# Side-chain swaps in a nanobody against a TIM barrel protein

The target is a xylose isomerase-like TIM barrel domain-containing protein from Candidatus Marsarchaeota group 2. The site spans parts of two helices, neighbouring loops and a short stretch of strand.

Target sequence: MDAPLTARCAVEFHLLGRGSWTKRVCALAWARFWKSFGRASDPSGSRGGVRIAVEPLCRYDTHLINTVDQGVELIQQIEHENVGLLLDTFHMNIEEKSLGDAVKRAGDLLFHLQVCENDRGPPGSGHINWDELALSLSHTNYDGWISLESFTPYFEGFSEMMHSFRPLAKTQDEFARSSLNYLKEKFLTRA

Starting nanobody: DVQLVESGGGVVQPGGSLRLSCVASGYDFSGYIFGWYRQAPGKEREKVAHITVSSTELYADSAKGRFTISRDESKNTVYLQMNSLRPEDTAAYYCRARYYSSRDSYWGQGTLVTVSS

The two are predicted to dock like this:
């Protein structure tokens, strides 16, 4: 129970562009990063290509930005076309009353959707309402990526870092194959 | 489409007050973020204040303590109360609306505020 206070005050964001990069920074590092990025990332597009996607995290990972509405308010205060949201169904399952309503509330600010089941298992293997989520997403203008996030414990130390302490599929290949098939059924056939 | 019509600008002496109004027409007023921006001759447009859908008020440093943004949903109107006006507040003032989850902005035509003796 002795996680550092700074670990719970982190803002997580992702750099989207020519390669996807993930950063998790404390509040102090976020302020310094944003100052540097804001000066380098001209809204007129002179720097091109790189976007920031802020990810709301569940209450166990941060105290700063937990919900889509908190994320939307931050993005709208920033007023930068290259800053938006990444939504992760694991975190939304804890913090949102409806995942479908949450993606609709994100609206034009949604840059990226990461998916996994409620326990980080394959989509469809748990209790997340994927039908509602897919339907709600189809009512938005979202045309970005839907990426699968897997935390299967295949090497020493990973489980403690990511809180992934049991196998969620027989193999990584089976996890990926079953997840891809399920996601195609739910998201592509509705579009 | 949202249409915005500003009013309330004029000529006022330093230390005086003005209240700007922005009447919004169109869709759901309560889902919009509203802001006041200004542009002095030869300068870039700058934010003065905005008010969120939850009625949180945010101000530029130059406006804090002197200006108050507010909204009246019954009249579909956003106000900017400007007190203790200074010559450097002279500018065209513009109302901006943005649906809270949208990047698209609607702008009014502006209302001129002149602060001079």
């Amino acid at each position: 129970m002795d996680a550092p206070l700074t670990a719970r005050c982190a803002v997580e964001f992702h750099l989207l562009g020519r390669g996807s990069w993930t950063k998790r920074v404390c509040a102090l590092a976020w302020a310094r990063f944003w100052k540097s990025f804001g000066r380098a990332s001209d809204p007129s597009g002179s720097r091109g290509g790189v976007r920031i996607a802020v990810e709301p995290l569940c209450r166990y990972d941060t105290h700063l930005i937990n919900t889509v509405d908190q994320g939307v308010e931050l993005i709208q205060q920033i007023e930068h076309e290259n800053v938006g949201l990444l939504l992760d169904t694991f975190h939304m399952n804890i913090e949102e009353k409806s995942l479908g309503d949450a993606v609709k509330r994100a609206g034009d600010l949604l840059f990226h959707l990461q998916v996994c089941e409620n326990d980080r298992g394959p989509p469809g293997s748990g209790h997340i309402n994927w039908d509602e989520l897919a339907l709600s997403l189809s009512h938005t203008n979202y045309d970005g990526w839907i990426s699968l996030e897997s935390f299967t414990p295949y090497f020493e130390g990973f489980s403690e870092m990511m809180h992934s302490f049991r196998p969620l599929a027989k193999t990584q290949d089976e996890f990926a194959r079953s997840s891809l098939n399920y996601l195609k059924e739910k998201f592509l056939t509705r579009a | 489409d949202v249409q915005l019509v500003e009013s309330g600008g004029g000529v006022v002496q330093p230390g005086g007050s003005l209240r700007l109004s922005c009447v919004a027409s169109g869709y759901d007023f309560s889902g919009y973020i509203f802001g006041w921006y200004r542009q002095a001759p030869g300068k870039e447009r700058e934010k003065v204040a905005h008010i969120t859908v939850s009625s949180t008020e945010l101000y530029a440093d130059s406006a804090k303590g002197r200006f108050t943004i507010s909204r009246d949903e019954s009249k579909n109107t956003v106000y900017l109360q400007m007190n203790s006006l200074r010559p450097e507040d002279t500018a065209a003032y513009y109302c901006r609306a943005r649906y809270y989850s949208s990047r698209d902005s609607y702008w009014g035509q502006g209302t001129l505020v002149t602060v001079s003796s």

All structures and binding effects here are computed, not measured. Numbering is sequential along each chain, without an antibody scheme. Residues belong to the binder unless identified as the target's. Each variant is made from, and compared with, the reference: the best design so far.

## CDR2 and CDR3 at the site

Q: Rate Ser54 to Leu, in CDR2, as positive, negative or null for predicted affinity.

A: Negative, most likely. Ser54 only grazes target Glu73, and the variant has no reliable pose. A greasy side chain may be a poor neighbour for a carboxylate.

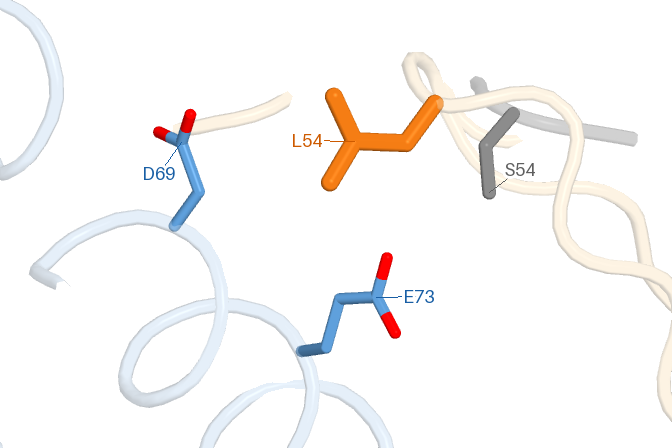
Ser54 to Leu near target Asp69 and Glu73, with the old side chain gray, the new one orange and target residues blue. Each close-up shows one of several predicted models, with close polar atoms joined by dashes; the text follows the consensus of the predictions, so the two can differ.

Q: Is the CDR3 variant Ser101 to Glu a stronger or weaker predicted binder than the reference?

A: A far weaker one. Ser101 makes a backbone-to-backbone hydrogen bond with target Asp108, while the variant cannot be placed confidently. Repulsion between Glu and that aspartate is a plausible cause.

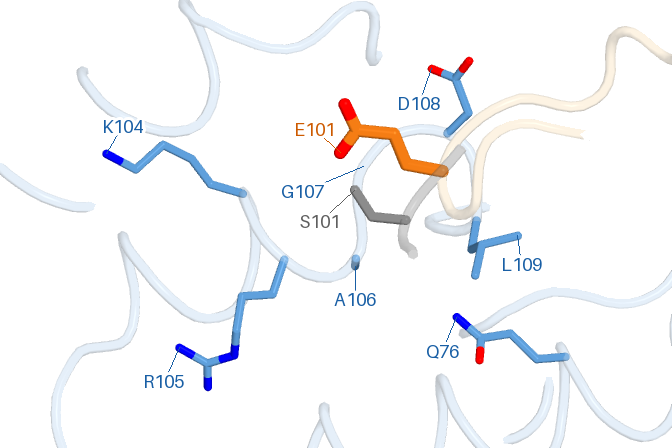
Ser101 to Glu with target Gln76 and Lys104 through Leu109.

Q: Tighter or looser predicted binding after Thr52 to Glu in CDR2 plus Arg103 to Lys in CDR3?

A: Much looser, by prediction. Thr52 rests against target Glu73. Arg103 hydrogen-bonds to the backbone of target His80 and Val83 and lies against target Glu81, Leu109 and Phe111. No dependable pose remains. Glu could repel the nearby acid, and Lys lacks arginine's broad hydrogen-bonding head, but their effects cannot be separated.

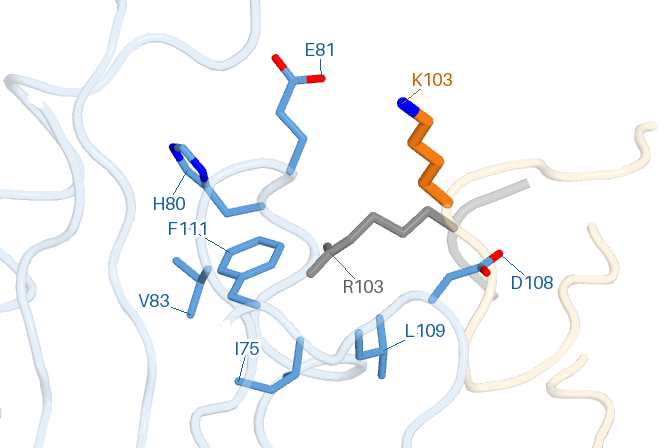
Arg103 to Lys, laid onto the earlier pose, near target His80, Glu81, Val83, Leu109 and Phe111.

Q: In which direction does Arg98 to His, in CDR3, push predicted binding?

A: Downward. Arg98 hydrogen-bonds to target Gln76, and the variant's placement is uncertain. Histidine, shorter and mostly neutral, may lack the reach and charge this position calls for.

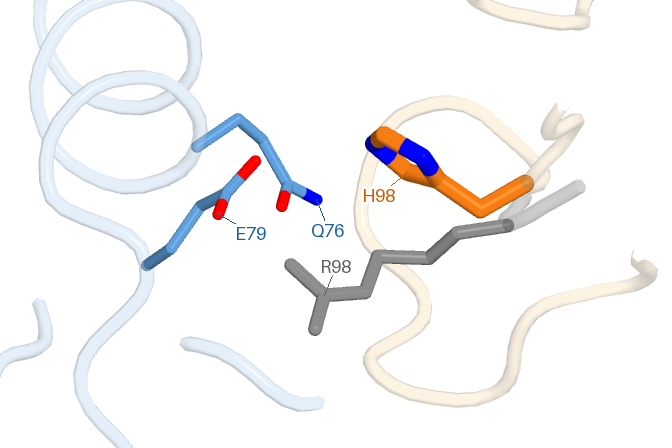
Arg98 to His beside target Gln76 and Glu79.

Q: Is the CDR3 variant Tyr100 to Arg expected to bind worse?

A: No, better, and it becomes the reference. Tyr100 lies against target Val72 and Arg105, with a backbone hydrogen bond to target Gln76, which Arg100 merely brushes. Elsewhere, His50 gains hydrogen bonds to the backbone of target Gln76 and Gln77, and contact with target Glu79. Framework Tyr37 and Lys47 lose their bonds to that glutamate, and Ser102 its side-chain bond to target Asp108. Any benefit seems to come from this rearrangement, since the arginine's own contacts do not explain it.

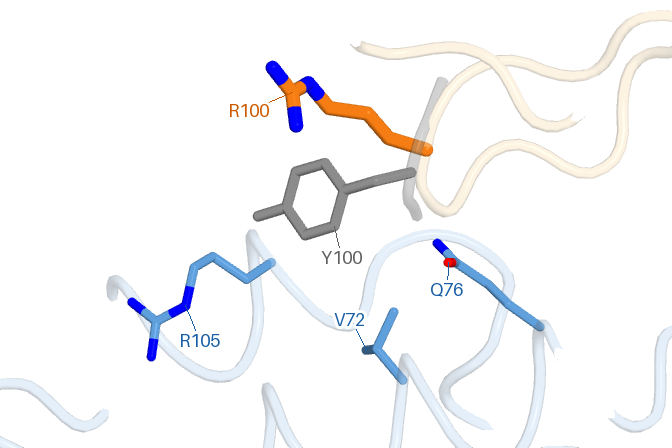
Tyr100 to Arg with target Val72, Gln76 and Arg105.

Q: Rank Val53 to Asn, in CDR2, against the reference: which is predicted to bind more strongly?

A: The reference, by a wide predicted margin. Val53 sits against target Gln76 and hydrogen-bonds to it through the binder's backbone. Asn yields no trustworthy pose, perhaps because it cannot reproduce valine's compact, nonpolar fit.

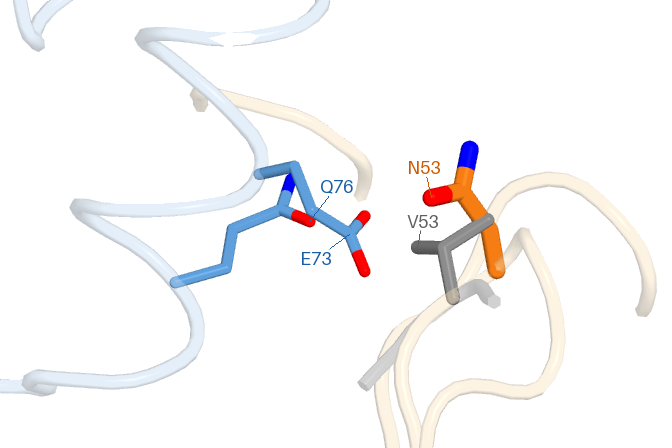
Val53 to Asn near target Glu73 and Gln76.

Q: Is Ser101 to Asn positive, negative or null for predicted affinity?

A: Positive, most likely, and this variant is the new reference. Here Ser101 bonds to the backbone of target Arg105 and touches target Leu109. Asn101 gives up both but keeps the backbone pairing with target Asp108. Lys47 gains bonds to the backbone of target Ile78 and Glu79, and Arg103 meets target Phe111, while Thr56 loses its bond to target Glu73. Unlike Glu, Asn brings no negative charge, though the gain itself may be indirect.

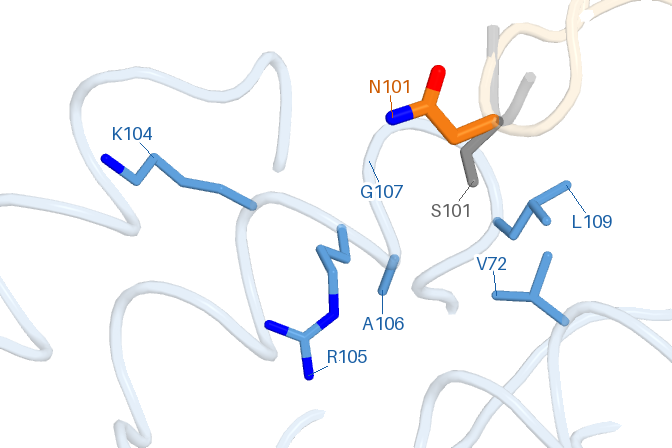
Ser101 to Asn with target Val72, Lys104 through Gly107, and Leu109.

## Around target Glu73, Gln76 and Gln77

Q: On this reference, does Ser54 to Leu make a stronger predicted binder or a weaker one?

A: A much weaker one. Ser54 now hydrogen-bonds to target Glu73, whereas Leu can only lean on it. Thr56 picks up a bond to that glutamate and Asn101 one to target Arg105's backbone, but Lys47's backbone contacts vanish. Losing serine's hydroxyl probably costs more now that it is engaged.

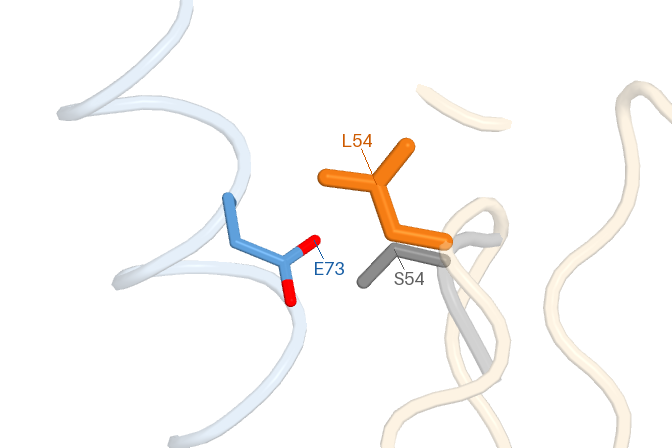
Ser54 to Leu beside target Glu73.

Q: Is modelled binding tighter or looser after Val53 to Pro?

A: Far looser, in the prediction, with no confident placement. Proline has no backbone NH and restricts the loop's shape, either of which could disturb Val53's backbone bond and fit against target Gln76.

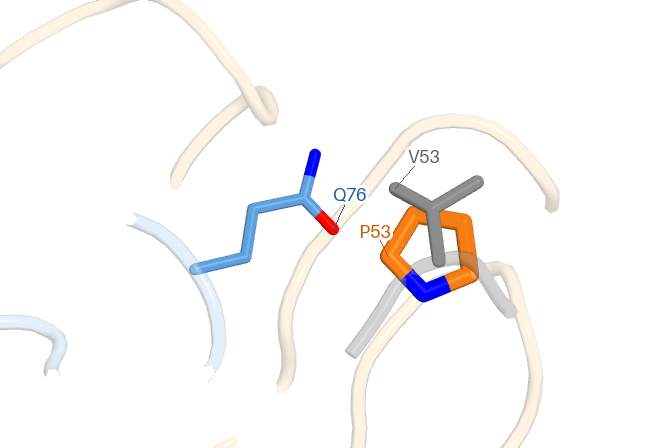
Val53 to Pro, laid onto the earlier pose, beside target Gln76.

Q: Which way does Val53 to Ile move computed binding?

A: Sharply downward. Ile keeps valine's branching and nonpolar character, yet gives no reliable pose. Together with Asn and Pro, this suggests that the spot against target Gln76 needs valine's particular size and shape.

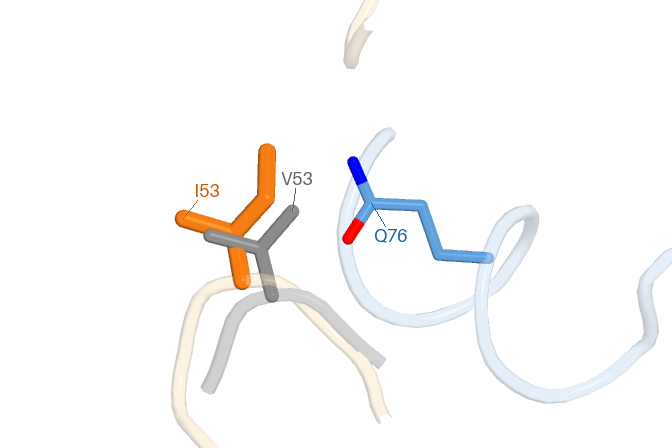
Val53 to Ile beside target Gln76.

Q: Is the CDR2 variant Leu58 to Ala predicted to bind worse?

A: Yes, much worse. Leu58 covers target Gln77, and the Ala variant has no settled pose. A lone methyl group is probably too small to maintain that contact.

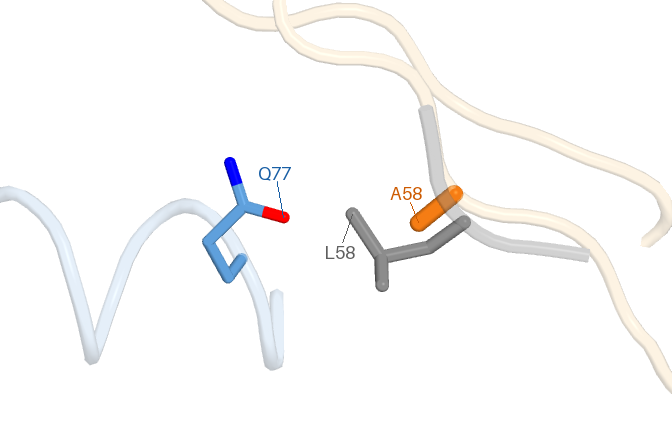
Leu58 to Ala beside target Gln77.

Q: Which is expected to bind more strongly, the reference or the variant with Ser54 to Ile and Arg103 to Lys?

A: The reference appears far stronger in the prediction. Ser54 bonds to target Glu73. Arg103 lies along target Glu81, Asp108, Leu109 and Phe111, with hydrogen bonds to Asp108 and the target backbone at Val83. The variant cannot be placed reliably, and either swap could be responsible.

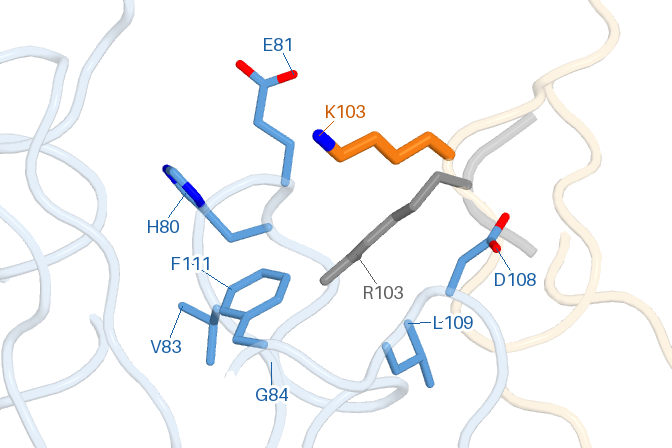
Arg103 to Lys, laid onto the earlier pose, near target Glu81, Val83, Asp108, Leu109 and Phe111.

Q: Rate Arg100 to Thr for predicted affinity: positive, negative or null?

A: Negative, most likely. Arg100 only skims target Val72, Gln76 and Leu109, while Thr100 makes a backbone hydrogen bond to Gln76. Tyr37 and Lys47 regain their original bonds to target Glu79, but Lys47 loses its bonds to the target backbone, and His50 its bond to target Gln76. This partial return to the starting arrangement may explain the decline.

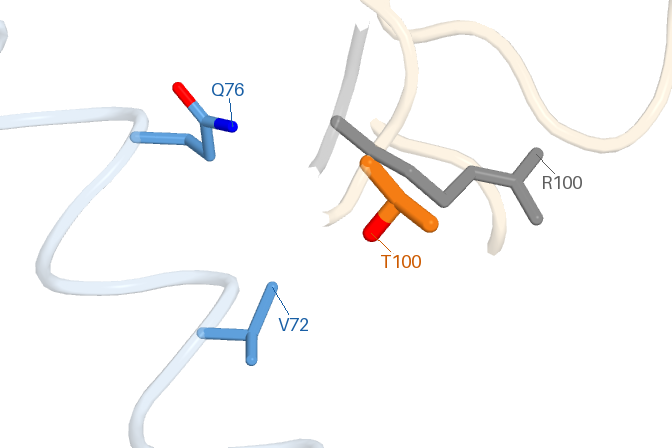
Arg100 to Thr with target Val72 and Gln76.

Q: Does Ser54 to Ile alone give a stronger or weaker predicted binder?

A: A far weaker one, as modelled. The hydrogen bond to target Glu73 becomes simple contact. Thr52 and Thr56 engage that glutamate, but Lys47 again lets go of the target backbone. Like Leu, Ile seems a poor substitute for a small hydroxyl. Because this swap suffices for a large drop, the preceding pair says little about Lys103.

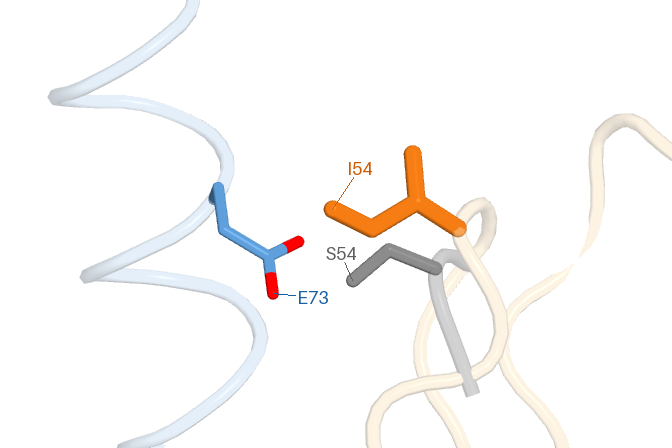
Ser54 to Ile beside target Glu73.

Q: Tighter or looser computed binding after Thr52 to Arg with Thr56 to Asn, both in CDR2?

A: Much looser is the prediction. Thr52 nestles against target Gln76 and Gln77, and Thr56 against the latter. No credible pose emerges. Arginine may crowd this surface, but neither swap is tested alone.

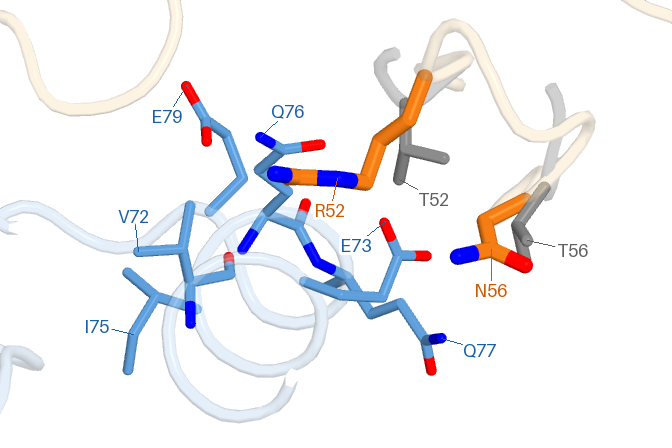
Thr52 to Arg and Thr56 to Asn, laid onto the earlier pose, near target Glu73, Gln76, Gln77 and Glu79.

## Target Glu79 and the neighbouring helix

Q: In which direction does Arg96 to Asn, in CDR3, push predicted binding?

A: Steeply downward. Arg96 forms a salt bridge with target Glu79, and the variant has no dependable pose. Short, neutral Asn cannot supply that charge pairing, which likely anchors the loop.

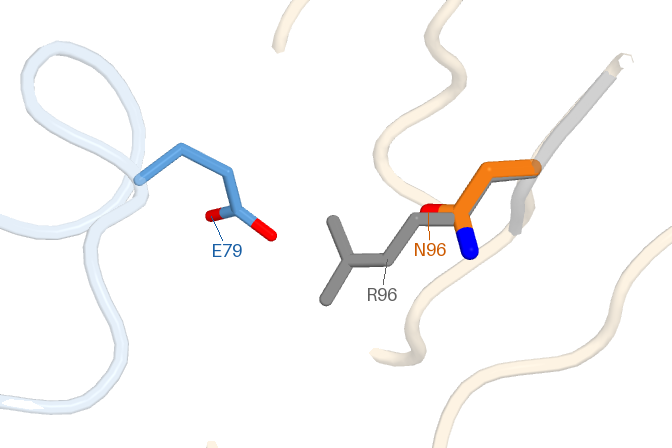
Arg96 to Asn, laid onto the earlier pose, beside target Glu79.

Q: On the current reference, is Arg98 to His expected to bind worse?

A: Yes, worse. Arg98 now forms a salt bridge with target Glu79, which His replaces with a hydrogen bond and close contact. Asn101 gains contacts with target Arg105 and Gly107, but Val53 leaves target Gln76 and Arg103 leaves target Phe111. Again, arginine's length and charge seem preferable.

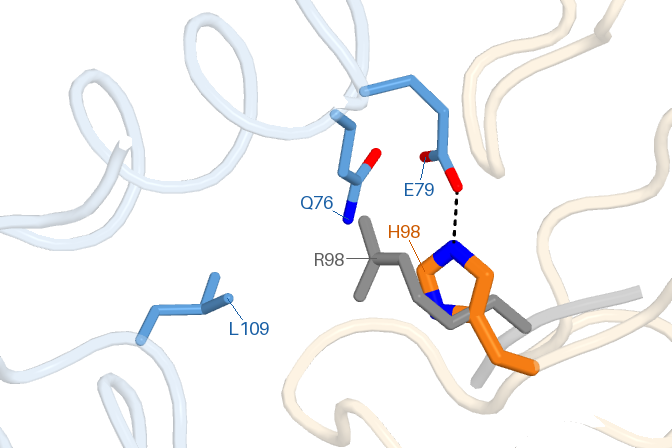
Arg98 to His with target Gln76, Glu79 and Leu109.

Q: Rank Leu58 to Val plus Arg100 to Tyr against the reference: which is predicted to bind more strongly?

A: The variant appears stronger, as modelled, and both swaps are kept. Val58 preserves leucine's contact with target Gln77, and Tyr100 rests on target Val72, which arginine hardly touches. Thr56 bonds to target Glu73 and Asn101 to the backbone of target Lys104 and Arg105, although Lys47's backbone contacts disappear. Neither swap can take sole credit. Arg is favored over Tyr earlier, so the preference at 100 may depend on the surrounding residues.

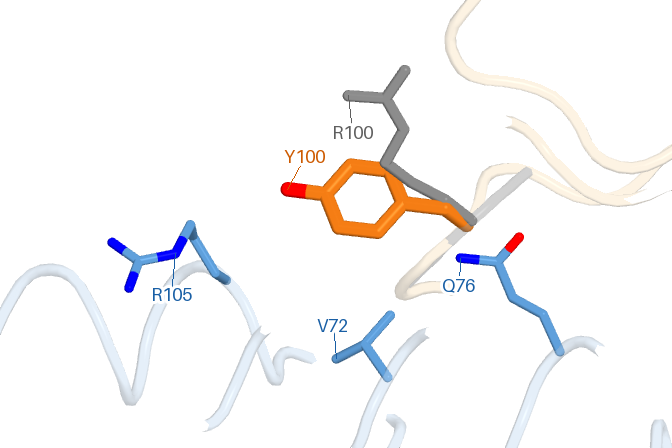
Arg100 to Tyr with target Val72, Gln76 and Arg105.

## The whole interface

That last variant is the best overall, with a confidently modelled interface and far better predicted binding than the start. Its net changes are Leu58 to Val and Ser101 to Asn.

Final sequence: DVQLVESGGGVVQPGGSLRLSCVASGYDFSGYIFGWYRQAPGKEREKVAHITVSSTEVYADSAKGRFTISRDESKNTVYLQMNSLRPEDTAAYYCRARYYNSRDSYWGQGTLVTVSS

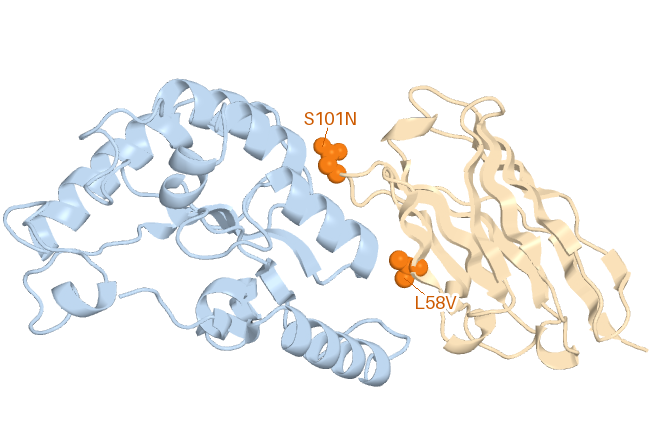
The final complex, with the target pale blue, the binder pale orange and side chains that differ from the start as orange spheres.

The predictions favor long, positive side chains facing target Glu79, supplied by Arg96 and Arg98. Along the target's Glu73 to Gln77 helix, they favor a small hydrogen-bonding residue at 54, valine specifically at 53, and a nonpolar group larger than alanine at 58. Ile33, His50, Thr52 and Thr56 complete that face.

Near target Lys104 to Asp108, they favor neutral, polar Asn101, which bonds to the target backbone. Position 100 accommodates Tyr or Arg, depending on context. Arg103 spans target Glu81, Val83, Asp108 and Leu109 and is prudent to keep, though it is never swapped alone.

The predictions disfavor an acid beside target Asp108, bulky hydrophobes against target Glu73, shorter neutral replacements for the arginines at target Glu79, and even a slight enlargement of Val53.